Engineer: How does a small protein hold a surface that mixes greasy side chains with exposed charges? The site is on an anti-sigma factor antagonist from an unclassified Ruminococcus, and the binder has 80 residues.

Target: MELNITSKDGKIIAEVQGRIDTTNSEGFQQAMLSETAKTDDLVLDCAKLIYISSAGLRALLSTHKVMAGKSGKFTLTNVSEDVMEIFDITGFSDILTII

Starting binder: SPRFYIVYQYAPGRVYFDDDPRVDPRLARRARRIAERVERRYPGSRIIVVVREREGDRRILVRVKDPRGRVRELTYNVNQ

Predicted structure:
């Protein structure tokens, strides 16, 4: 799993690639939570994300809760069919903002 | 609020298992057996098997998407 962070005009874009699983989900969560402290507009670009485990879903939920609690935006973009199906069956597509 | 554990995901050429240690191993094995039966019944399909836990109620949810895009959802009660 690789995570590339860019910042422009107060917006932070985190590009994730590969798999989020139990071996890397804690690091992913901490990286995302660190970015929540720096912006009111956080984007997770999922174009190269091929899989997310339950630990990864918990990391997304934690990120969502922090941004919602400060009235910021947390948006997922370019979600693949495989990952979208995970969001659909778990109900996360009703919680997360996915464009 | 419910908790979800992704036990099994299959797409042609890719098979993923959730190795979360919080998943009951007997439940994970049952979910895996269900996934294997569903694979045989719906070959070529994309399959996700998820354990949902809500207030002690545990269910196995299965989503099957065939190559034509048709979706089937199955639910198994595992608290019996």
């Amino acid at each position: 799993m690789e995570l590339n962070i860019t910042s422009k005009d107060g917006k932070i874009i985190a590009e994730v690639q590969g798999r989020i699983d139990t071996t890397n989900s804690e690091g992913f969560q901490q990286a995302m939570l660190s970015e929540t402290a720096k912006t009111d507009d956080l984007v997770l670009d999922c174009a190269k994300l091929i899989y997310i485990s339950s630990a990864g879903l918990r990391a997304l939920l934690s990120t969502h809760k922090v941004m919602a609690g400060k009235s910021g935006k947390f948006t997922l973009t370019n979600v693949s069919e495989d990952v979208m199906e995970i969001f659909d069956i778990t109900g996360f597509s009703d919680i997360l903002t996915i464009i | 609020s419910p908790r979800f554990y992704i036990v099994y995901q299959y797409a042609p050429g890719r098979v993923y298992f959730d190795d979360d240690p919080r998943v009951d191993p007997r439940l994970a094995r049952r979910a895996r057996r269900i996934a294997e039966r569903v694979e045989r019944r719906y070959p070529g399909s994309r399959i996700i098997v998820v354990v949902r836990e809500r207030e002690g109620d545990r269910r196995i949810l299965v989503r099957v998407k065939d190559p034509r895009g048709r979706v089937r959802e199955l639910t198994y009660n595992v608290n019996q």

Analyst: It has to cover the greasy parts while giving partners to the polar groups it shields from water. Every structure and outcome here is computed, with nothing measured at the bench. Mutated residues are the binder's, and the residues they contact are the target's. Each candidate faces the reference, the best design so far.

Engineer: Binder strand residue Ile6 rests on the target's Ser53, Leu57 and Ile86, Arg46 pairs with Asp82 and Glu85, and Val62 grazes Ile89. Are isoleucine 6 to histidine, arginine 46 to tyrosine and valine 62 to phenylalanine bad news for binding?

Analyst: Yes, binding is predicted to weaken. No reliable placement emerges, so the new contacts and the cause are unknown.

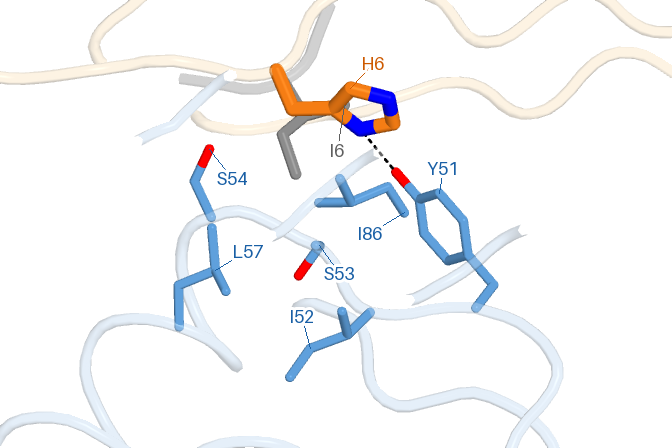
Isoleucine 6 to histidine near target Ser53, Leu57 and Ile86, with the old side chain gray, the new orange and target residues blue. Only one of the repeated predictions is pictured each time, with dashes for its possible hydrogen bonds; a bond that most other predictions lack is treated as absent in the text.

Engineer: Strand residue Phe4 skims Ser54, Thr90 and Phe92, while Asp18 hydrogen-bonds to Ser54. Any benefit from phenylalanine 4 to leucine, aspartate 18 to leucine and arginine 46 to alanine?

Analyst: No predicted benefit, no harm. Leu4 brushes Ser54, and Leu18 and Ala46 hold nothing steadily. The binder sits differently, which may offset the lost polar contacts.

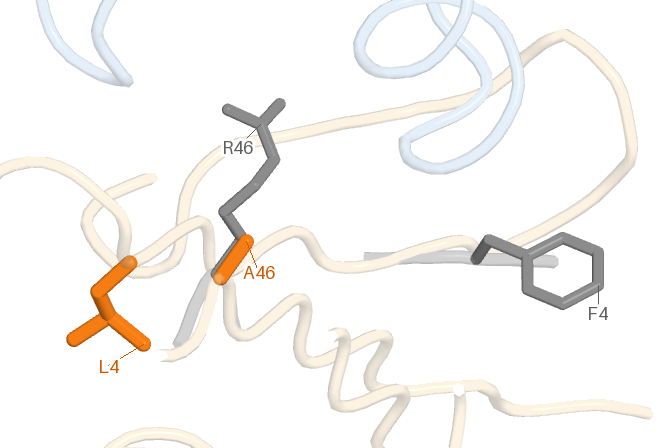
Phenylalanine 4 to leucine and arginine 46 to alanine, with the old binder overlaid on the new pose and no target residue near enough to draw.

Engineer: Loop residue Asp20 pairs with Arg58. Would aspartate 20 to histidine, aspartate 18 to glutamate and arginine 46 to glycine strengthen the grip?

Analyst: No, the modelled grip weakens, and the placement is uncertain. Removing charged partners for both Arg58 and the target's acids may contribute.

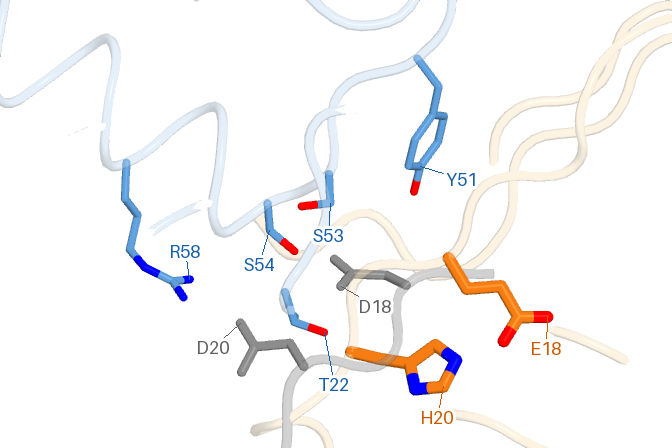
Aspartate 18 to glutamate and aspartate 20 to histidine, overlaid on the earlier pose near target Ser54 and Arg58.

Engineer: On the strands, Phe17 grazes Tyr51, and Arg63 pairs with Asp88 and leans on Ile89. Are phenylalanine 17 to tyrosine, aspartate 18 to asparagine and arginine 63 to leucine bad news?

Analyst: Yes, very bad in the prediction. Without a trustworthy pose, I can only suspect the lost charges.

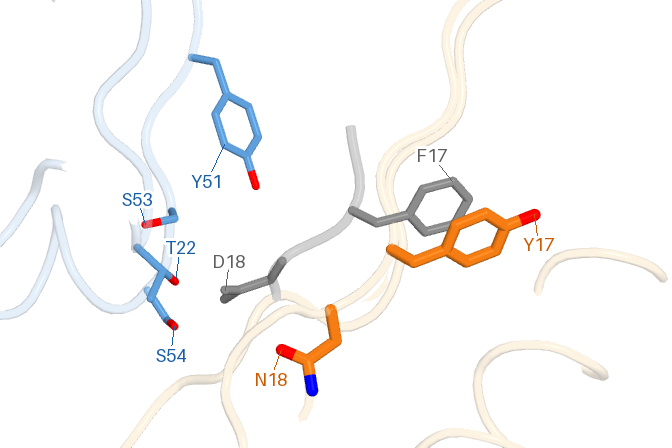
Aspartate 18 to asparagine and phenylalanine 17 to tyrosine near target Tyr51 and Ser54.

Engineer: At positions we have met, any benefit from phenylalanine 4 to leucine with arginine 63 to tyrosine?

Analyst: Neither benefit nor harm is predicted. Leu4 meets Thr90, while Tyr63 hydrogen-bonds to Glu85 and lies against Ile89. Tyrosine seems able to replace arginine's mix of polar tip and nonpolar stem.

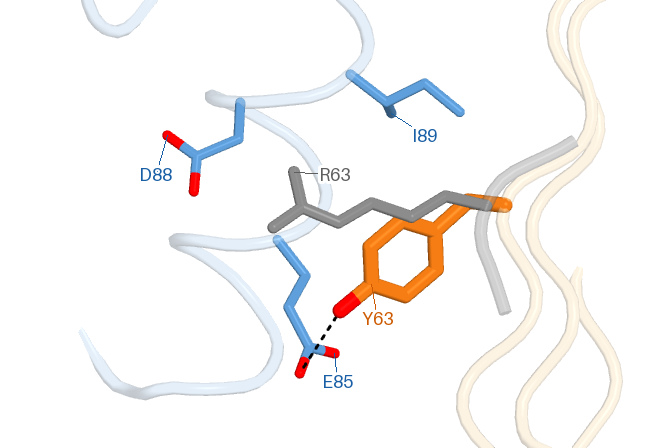
Arginine 63 to tyrosine near target Glu85, Asp88 and Ile89.

Engineer: Strand residue Ala11 has no stable contact, and Lys65 pairs with Glu81 and Glu85. Would alanine 11 to valine and lysine 65 to arginine strengthen the grip?

Analyst: Yes, the computed grip strengthens, making this the reference. Val11 reaches Asp82 and Arg65 keeps both pairings, though the binder's Arg14 loses Asp82 and its Arg46 loses Glu85. Added surface or arginine's broader charged tip could be responsible.

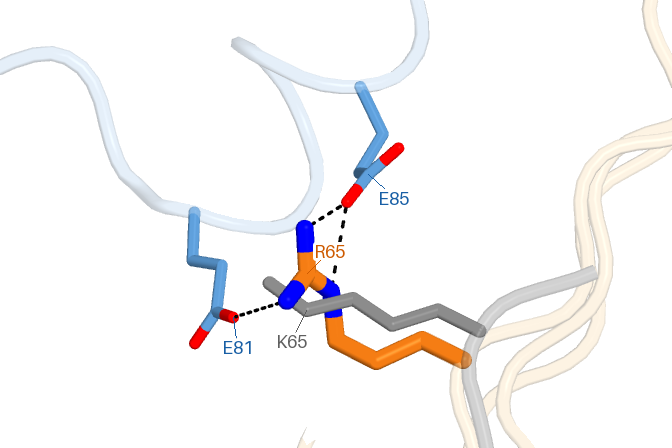
Lysine 65 to arginine beside target Glu81 and Glu85.

Engineer: Strand residue Tyr16 lies against Arg19 and Tyr51, and loop residue Val23 has no regular partner. Are tyrosine 16 to phenylalanine, phenylalanine 17 to tyrosine and valine 23 to leucine bad news?

Analyst: No, predicted good news, and all are carried forward. Phe16 contacts Ile50 and Tyr51, Tyr17 skims Arg19 and Tyr51, and Leu23 stays clear. A ring without a hydroxyl may suit greasy Ile50, though no mutation is isolated.

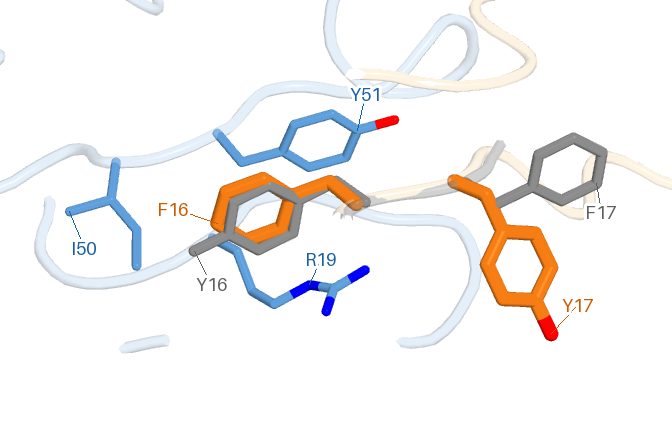
Tyrosine 16 to phenylalanine and phenylalanine 17 to tyrosine near target Arg19, Ile50 and Tyr51.

Engineer: Strand residue Tyr5 grazes Ser54, and helix residue Arg29 has no lasting contact. Any benefit from tyrosine 5 to histidine and arginine 29 to alanine?

Analyst: None, they are a predicted liability. His5 still only grazes Ser54, and Ala29 stays clear. The binder's Asp20 loses a hydrogen bond to Ser54, suggesting an indirect effect.

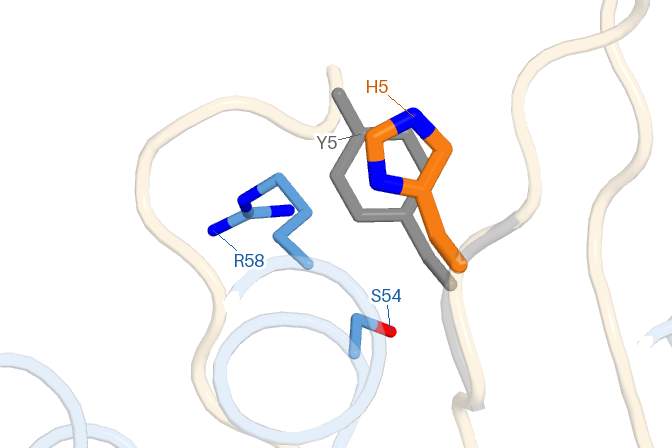
Tyrosine 5 to histidine near target Ser54 and Arg58.

Engineer: Phe16 covers Ile50 and Tyr51, loop residue Asp19 hydrogen-bonds to Thr22, and Arg65 now pairs with Glu85. Would phenylalanine 16 to aspartate, aspartate 19 to isoleucine and arginine 65 to lysine strengthen the grip?

Analyst: No, the modelled grip weakens sharply. Asp16 pairs with Arg19 but leaves Ile50, Ile19 loses Thr22, and Lys65 reaches Glu81 and Glu85. Exposed salt bridges compete with water and may not repay lost packing.

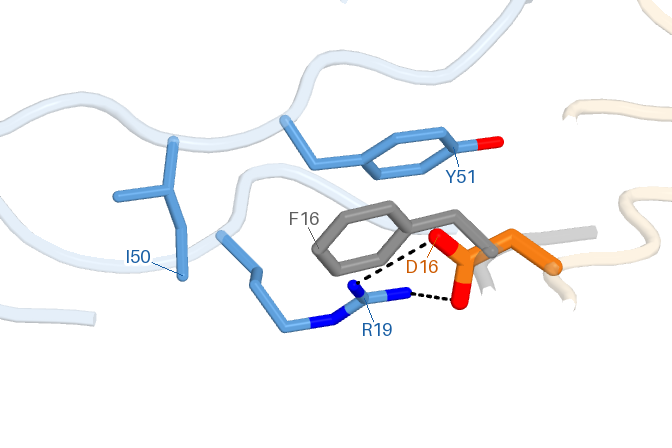
Phenylalanine 16 to aspartate near target Arg19, Ile50 and Tyr51.

Engineer: Here Asp20 holds Ser54 and Arg58, Arg46 holds Glu81 and Asp82, and Arg63 holds Glu85 and Ile89. Are aspartate 20 to methionine, arginine 46 to histidine and arginine 63 to lysine bad news?

Analyst: Yes, a large predicted loss. Met20 disengages, His46 merely touches Asp82, and Lys63 meets Glu85 and Asp88. The binder's Asp18 also leaves Ser54, so a disrupted polar network is a plausible cause.

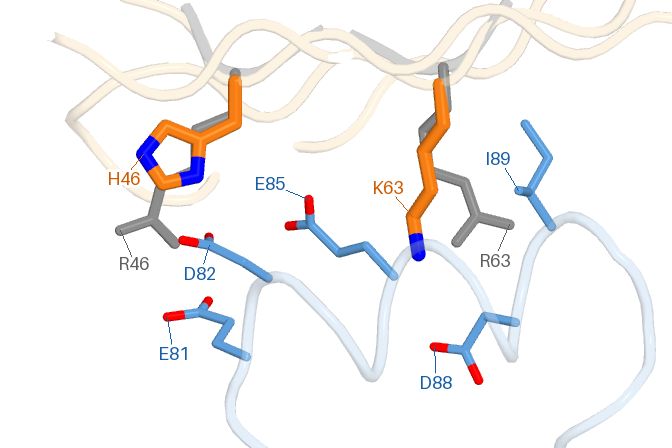
Arginine 63 to lysine and arginine 46 to histidine near target Asp82, Glu85 and Asp88.

Engineer: Helix residue Arg37 has no steady partner. Any benefit from arginine 37 to glutamine with tyrosine 5 to histidine?

Analyst: None, predicted binding declines. Gln37 stays clear, while His5 touches Thr90 and makes a backbone hydrogen bond with Ser54. The binder's Ile6 leaves Ser53 and Ile86, perhaps reflecting a shifted strand.

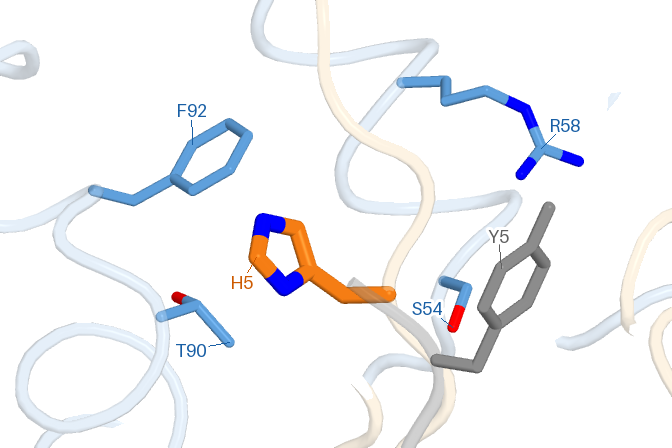
Tyrosine 5 to histidine near target Ser54 and Thr90.

Engineer: Loop residue Arg22 lies against Arg58 despite their like charges, and Arg63 and Arg65 share Glu85. Would arginine 22 to threonine, arginine 63 to glutamate and arginine 65 to aspartate strengthen the grip?

Analyst: No, the computed grip is far weaker, with no dependable pose. Acids facing an acidic helix probably repel it, outweighing any relief near Arg58.

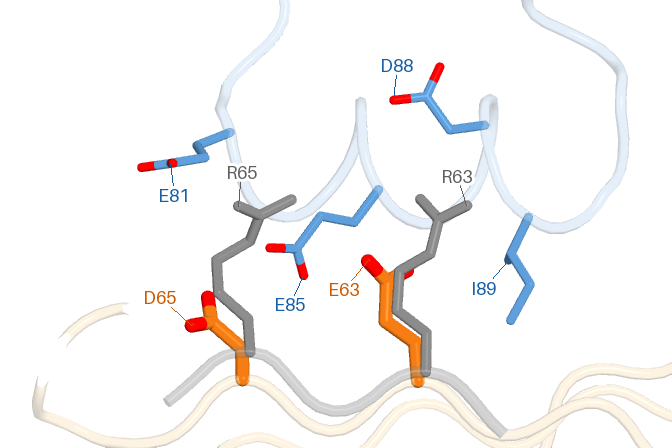
Arginine 63 to glutamate and arginine 65 to aspartate near target Glu81, Glu85 and Asp88.

Engineer: Loop residue Gly44 makes no regular contact. Is glycine 44 to asparagine with tyrosine 5 to histidine bad news?

Analyst: Yes, predicted binding falls. His5 skims Ser54 and Asn44 stays clear. The binder's Asp20 again loses its bond to Ser54, but the contacts explain little more.

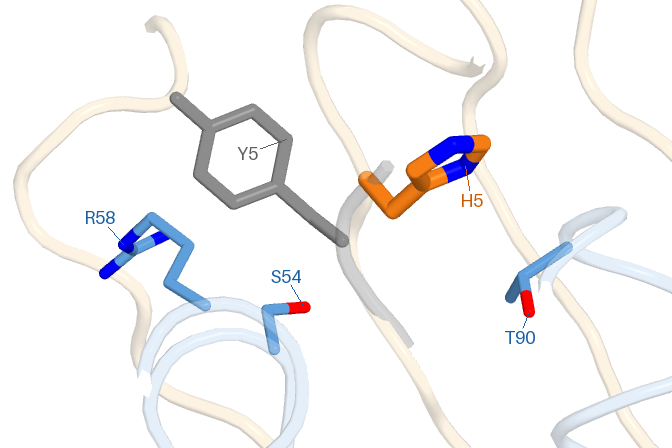
Tyrosine 5 to histidine near target Ser54, Arg58 and Thr90.

Engineer: Asp19 bonds to Thr22, and strand residue Leu61 rests on Ile89. Any benefit from aspartate 19 to serine and leucine 61 to glycine?

Analyst: None, they are a large predicted liability. Both replacements only brush those partners. Shorter reach may matter, and glycine could also loosen the strand.

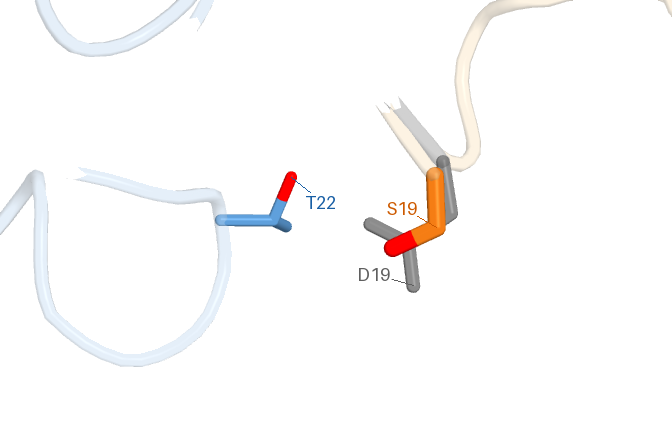
Aspartate 19 to serine beside target Thr22.

Engineer: Helix residue Glu39 has no stable target contact. Would glutamate 39 to arginine, together with tyrosine 5 to histidine and glycine 44 to asparagine, strengthen the grip?

Analyst: Yes, modelled binding strengthens, and this becomes the reference. His5 still grazes Ser54, while the binder's Ile6 gains a backbone bond there and its Arg14 meets Ile50. The other mutations lost without Arg39, so it makes the difference in this combination. It has no steady contact itself, but might act through overall charge or the fold.

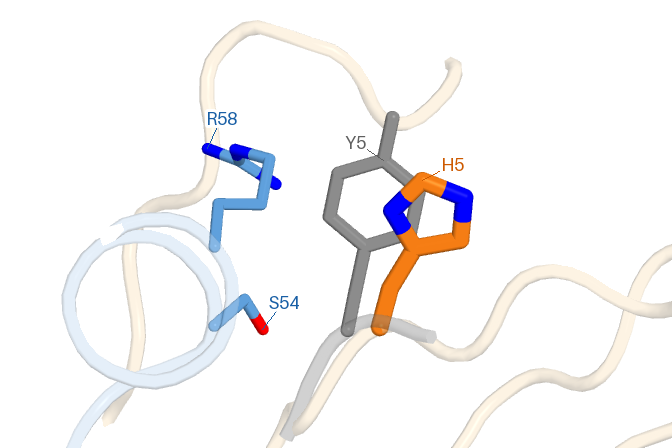
Tyrosine 5 to histidine near target Ser54 and Arg58.

Engineer: His5 skims Ser54, Val11 touches Asp82, and Phe16 now spans Arg19, Ile50 and Tyr51. Are histidine 5 to tyrosine, valine 11 to asparagine and phenylalanine 16 to tyrosine bad news?

Analyst: Yes, predicted binding drops steeply. Tyr5 still skims Ser54 and Asn11 hydrogen-bonds to Asp82, but the binder's Tyr16 and Arg14 both leave Ile50. Uncovering that greasy residue may be costly.

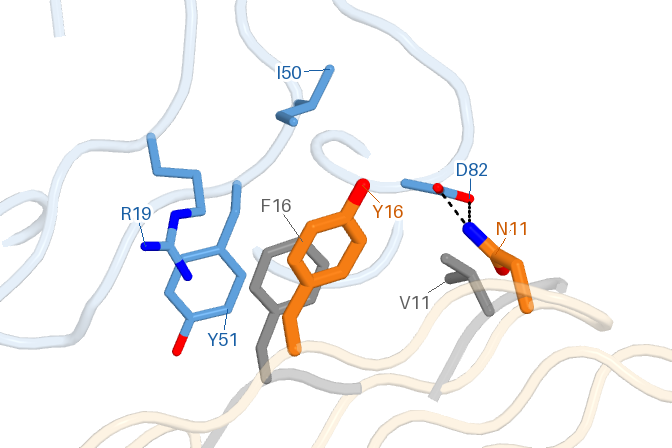
Phenylalanine 16 to tyrosine and valine 11 to asparagine near target Ile50, Tyr51 and Asp82.

Engineer: Strand residue Gln9 touches Tyr51 and Ile86 and bonds to Asp82's backbone. Any benefit from glutamine 9 to aspartate, phenylalanine 16 to glutamate and arginine 65 to lysine?

Analyst: None, the computed loss is large. Asp9 keeps only Tyr51, Glu16 pairs with Arg19 but abandons Ile50, and Lys65 pairs with Glu81 and Glu85. Again, new salt bridges seem a poor trade for packing.

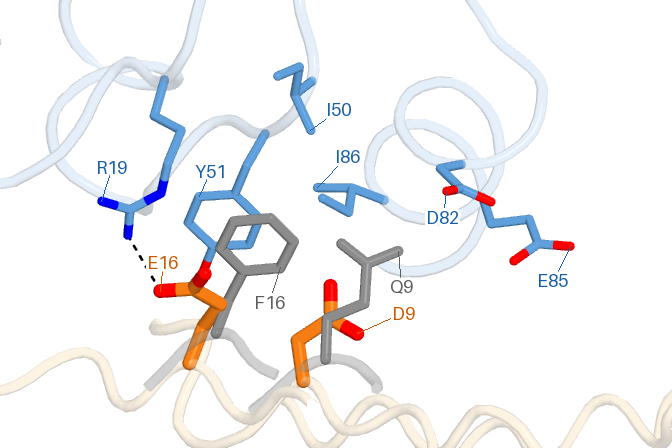
Phenylalanine 16 to glutamate and glutamine 9 to aspartate near target Arg19, Ile50 and Asp82.

Engineer: Ile6 covers Ser53, Leu57 and Ile86, and both it and Asp18 bond to Ser54. Would isoleucine 6 to threonine and aspartate 18 to threonine strengthen the grip?

Analyst: No, the predicted grip is much weaker and the placement unreliable. Losing nonpolar bulk and a carboxylate together may be too much.

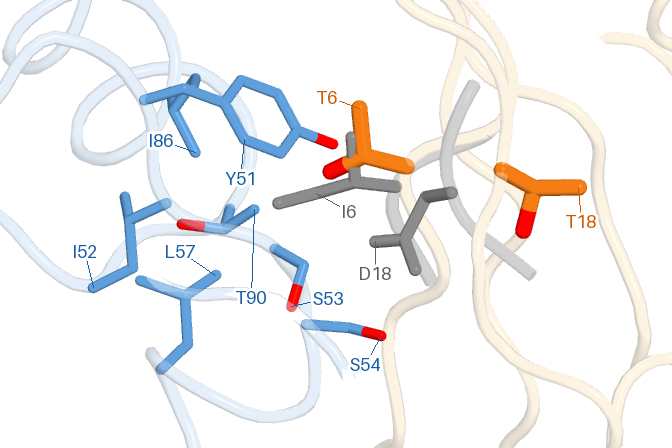
Isoleucine 6 to threonine and aspartate 18 to threonine near target Ser54, Leu57 and Ile86.

Engineer: Arg46 now pairs only with Asp82. Is arginine 46 to asparagine with isoleucine 6 to tyrosine bad news?

Analyst: No, neither good nor bad in the prediction. Tyr6 grazes Ser54, and Asn46 brushes Asp82 and Glu85. The binder's Val7 gains a backbone bond with Tyr51 and its Phe4 reaches Phe92, possibly compensating.

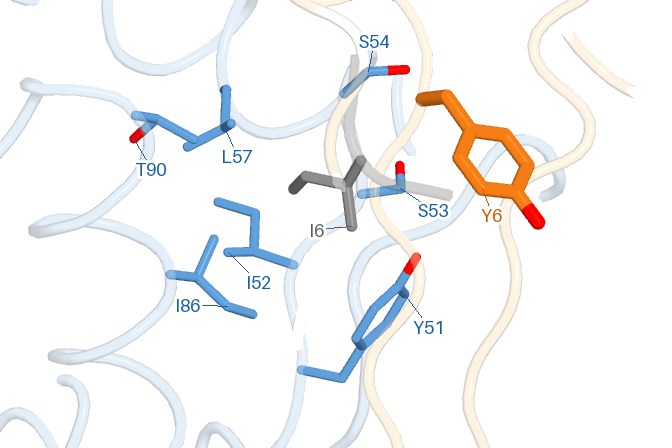
Isoleucine 6 to tyrosine near target Ser54, Leu57 and Ile86.

Engineer: Which design comes out best?

Analyst: The reference carrying His5, Val11, Phe16, Tyr17, Leu23, Arg39, Asn44 and Arg65. It is predicted to bind far better than the start, with a confidently modelled interface.

Final binder: SPRFHIVYQYVPGRVFYDDDPRLDPRLARRARRIAERVRRRYPNSRIIVVVREREGDRRILVRVRDPRGRVRELTYNVNQ

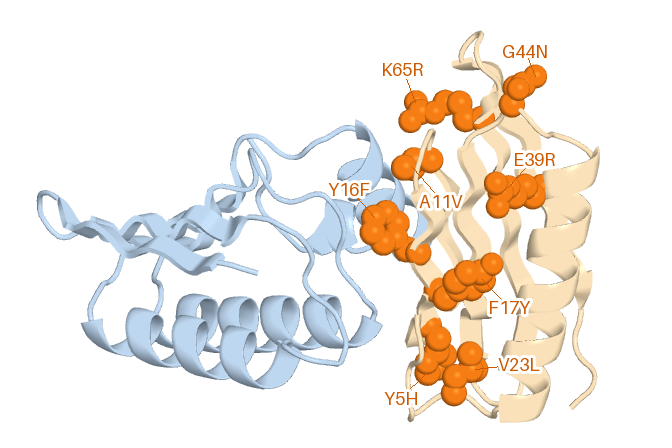
The final complex, with the target pale blue, the binder pale orange and side chains differing from the start as orange spheres.

Engineer: What does this target want from a binder?

Analyst: The predictions favor nonpolar cover bordered by matched polar groups. The binder's Phe16 covers the target's Ile50 and Tyr51, while its Ile6, Ile48 and Val50 cover the target's Leu57, Ile86 and Ile89. Binder Gln9 and Val11 meet target Asp82. Binder Asp18 and Asp20 serve the target's Ser54 and Arg58, and binder arginines 46, 63 and 65 face the target's Asp82 and Glu85. Positions 6, 46 and 63 allow alternatives in some combinations.

The predictions discourage acids at binder positions 9, 16, 63 and 65, removing the loop aspartates 19 and 20, and glycine at 61. Since mutations came in groups, these preferences are inferences.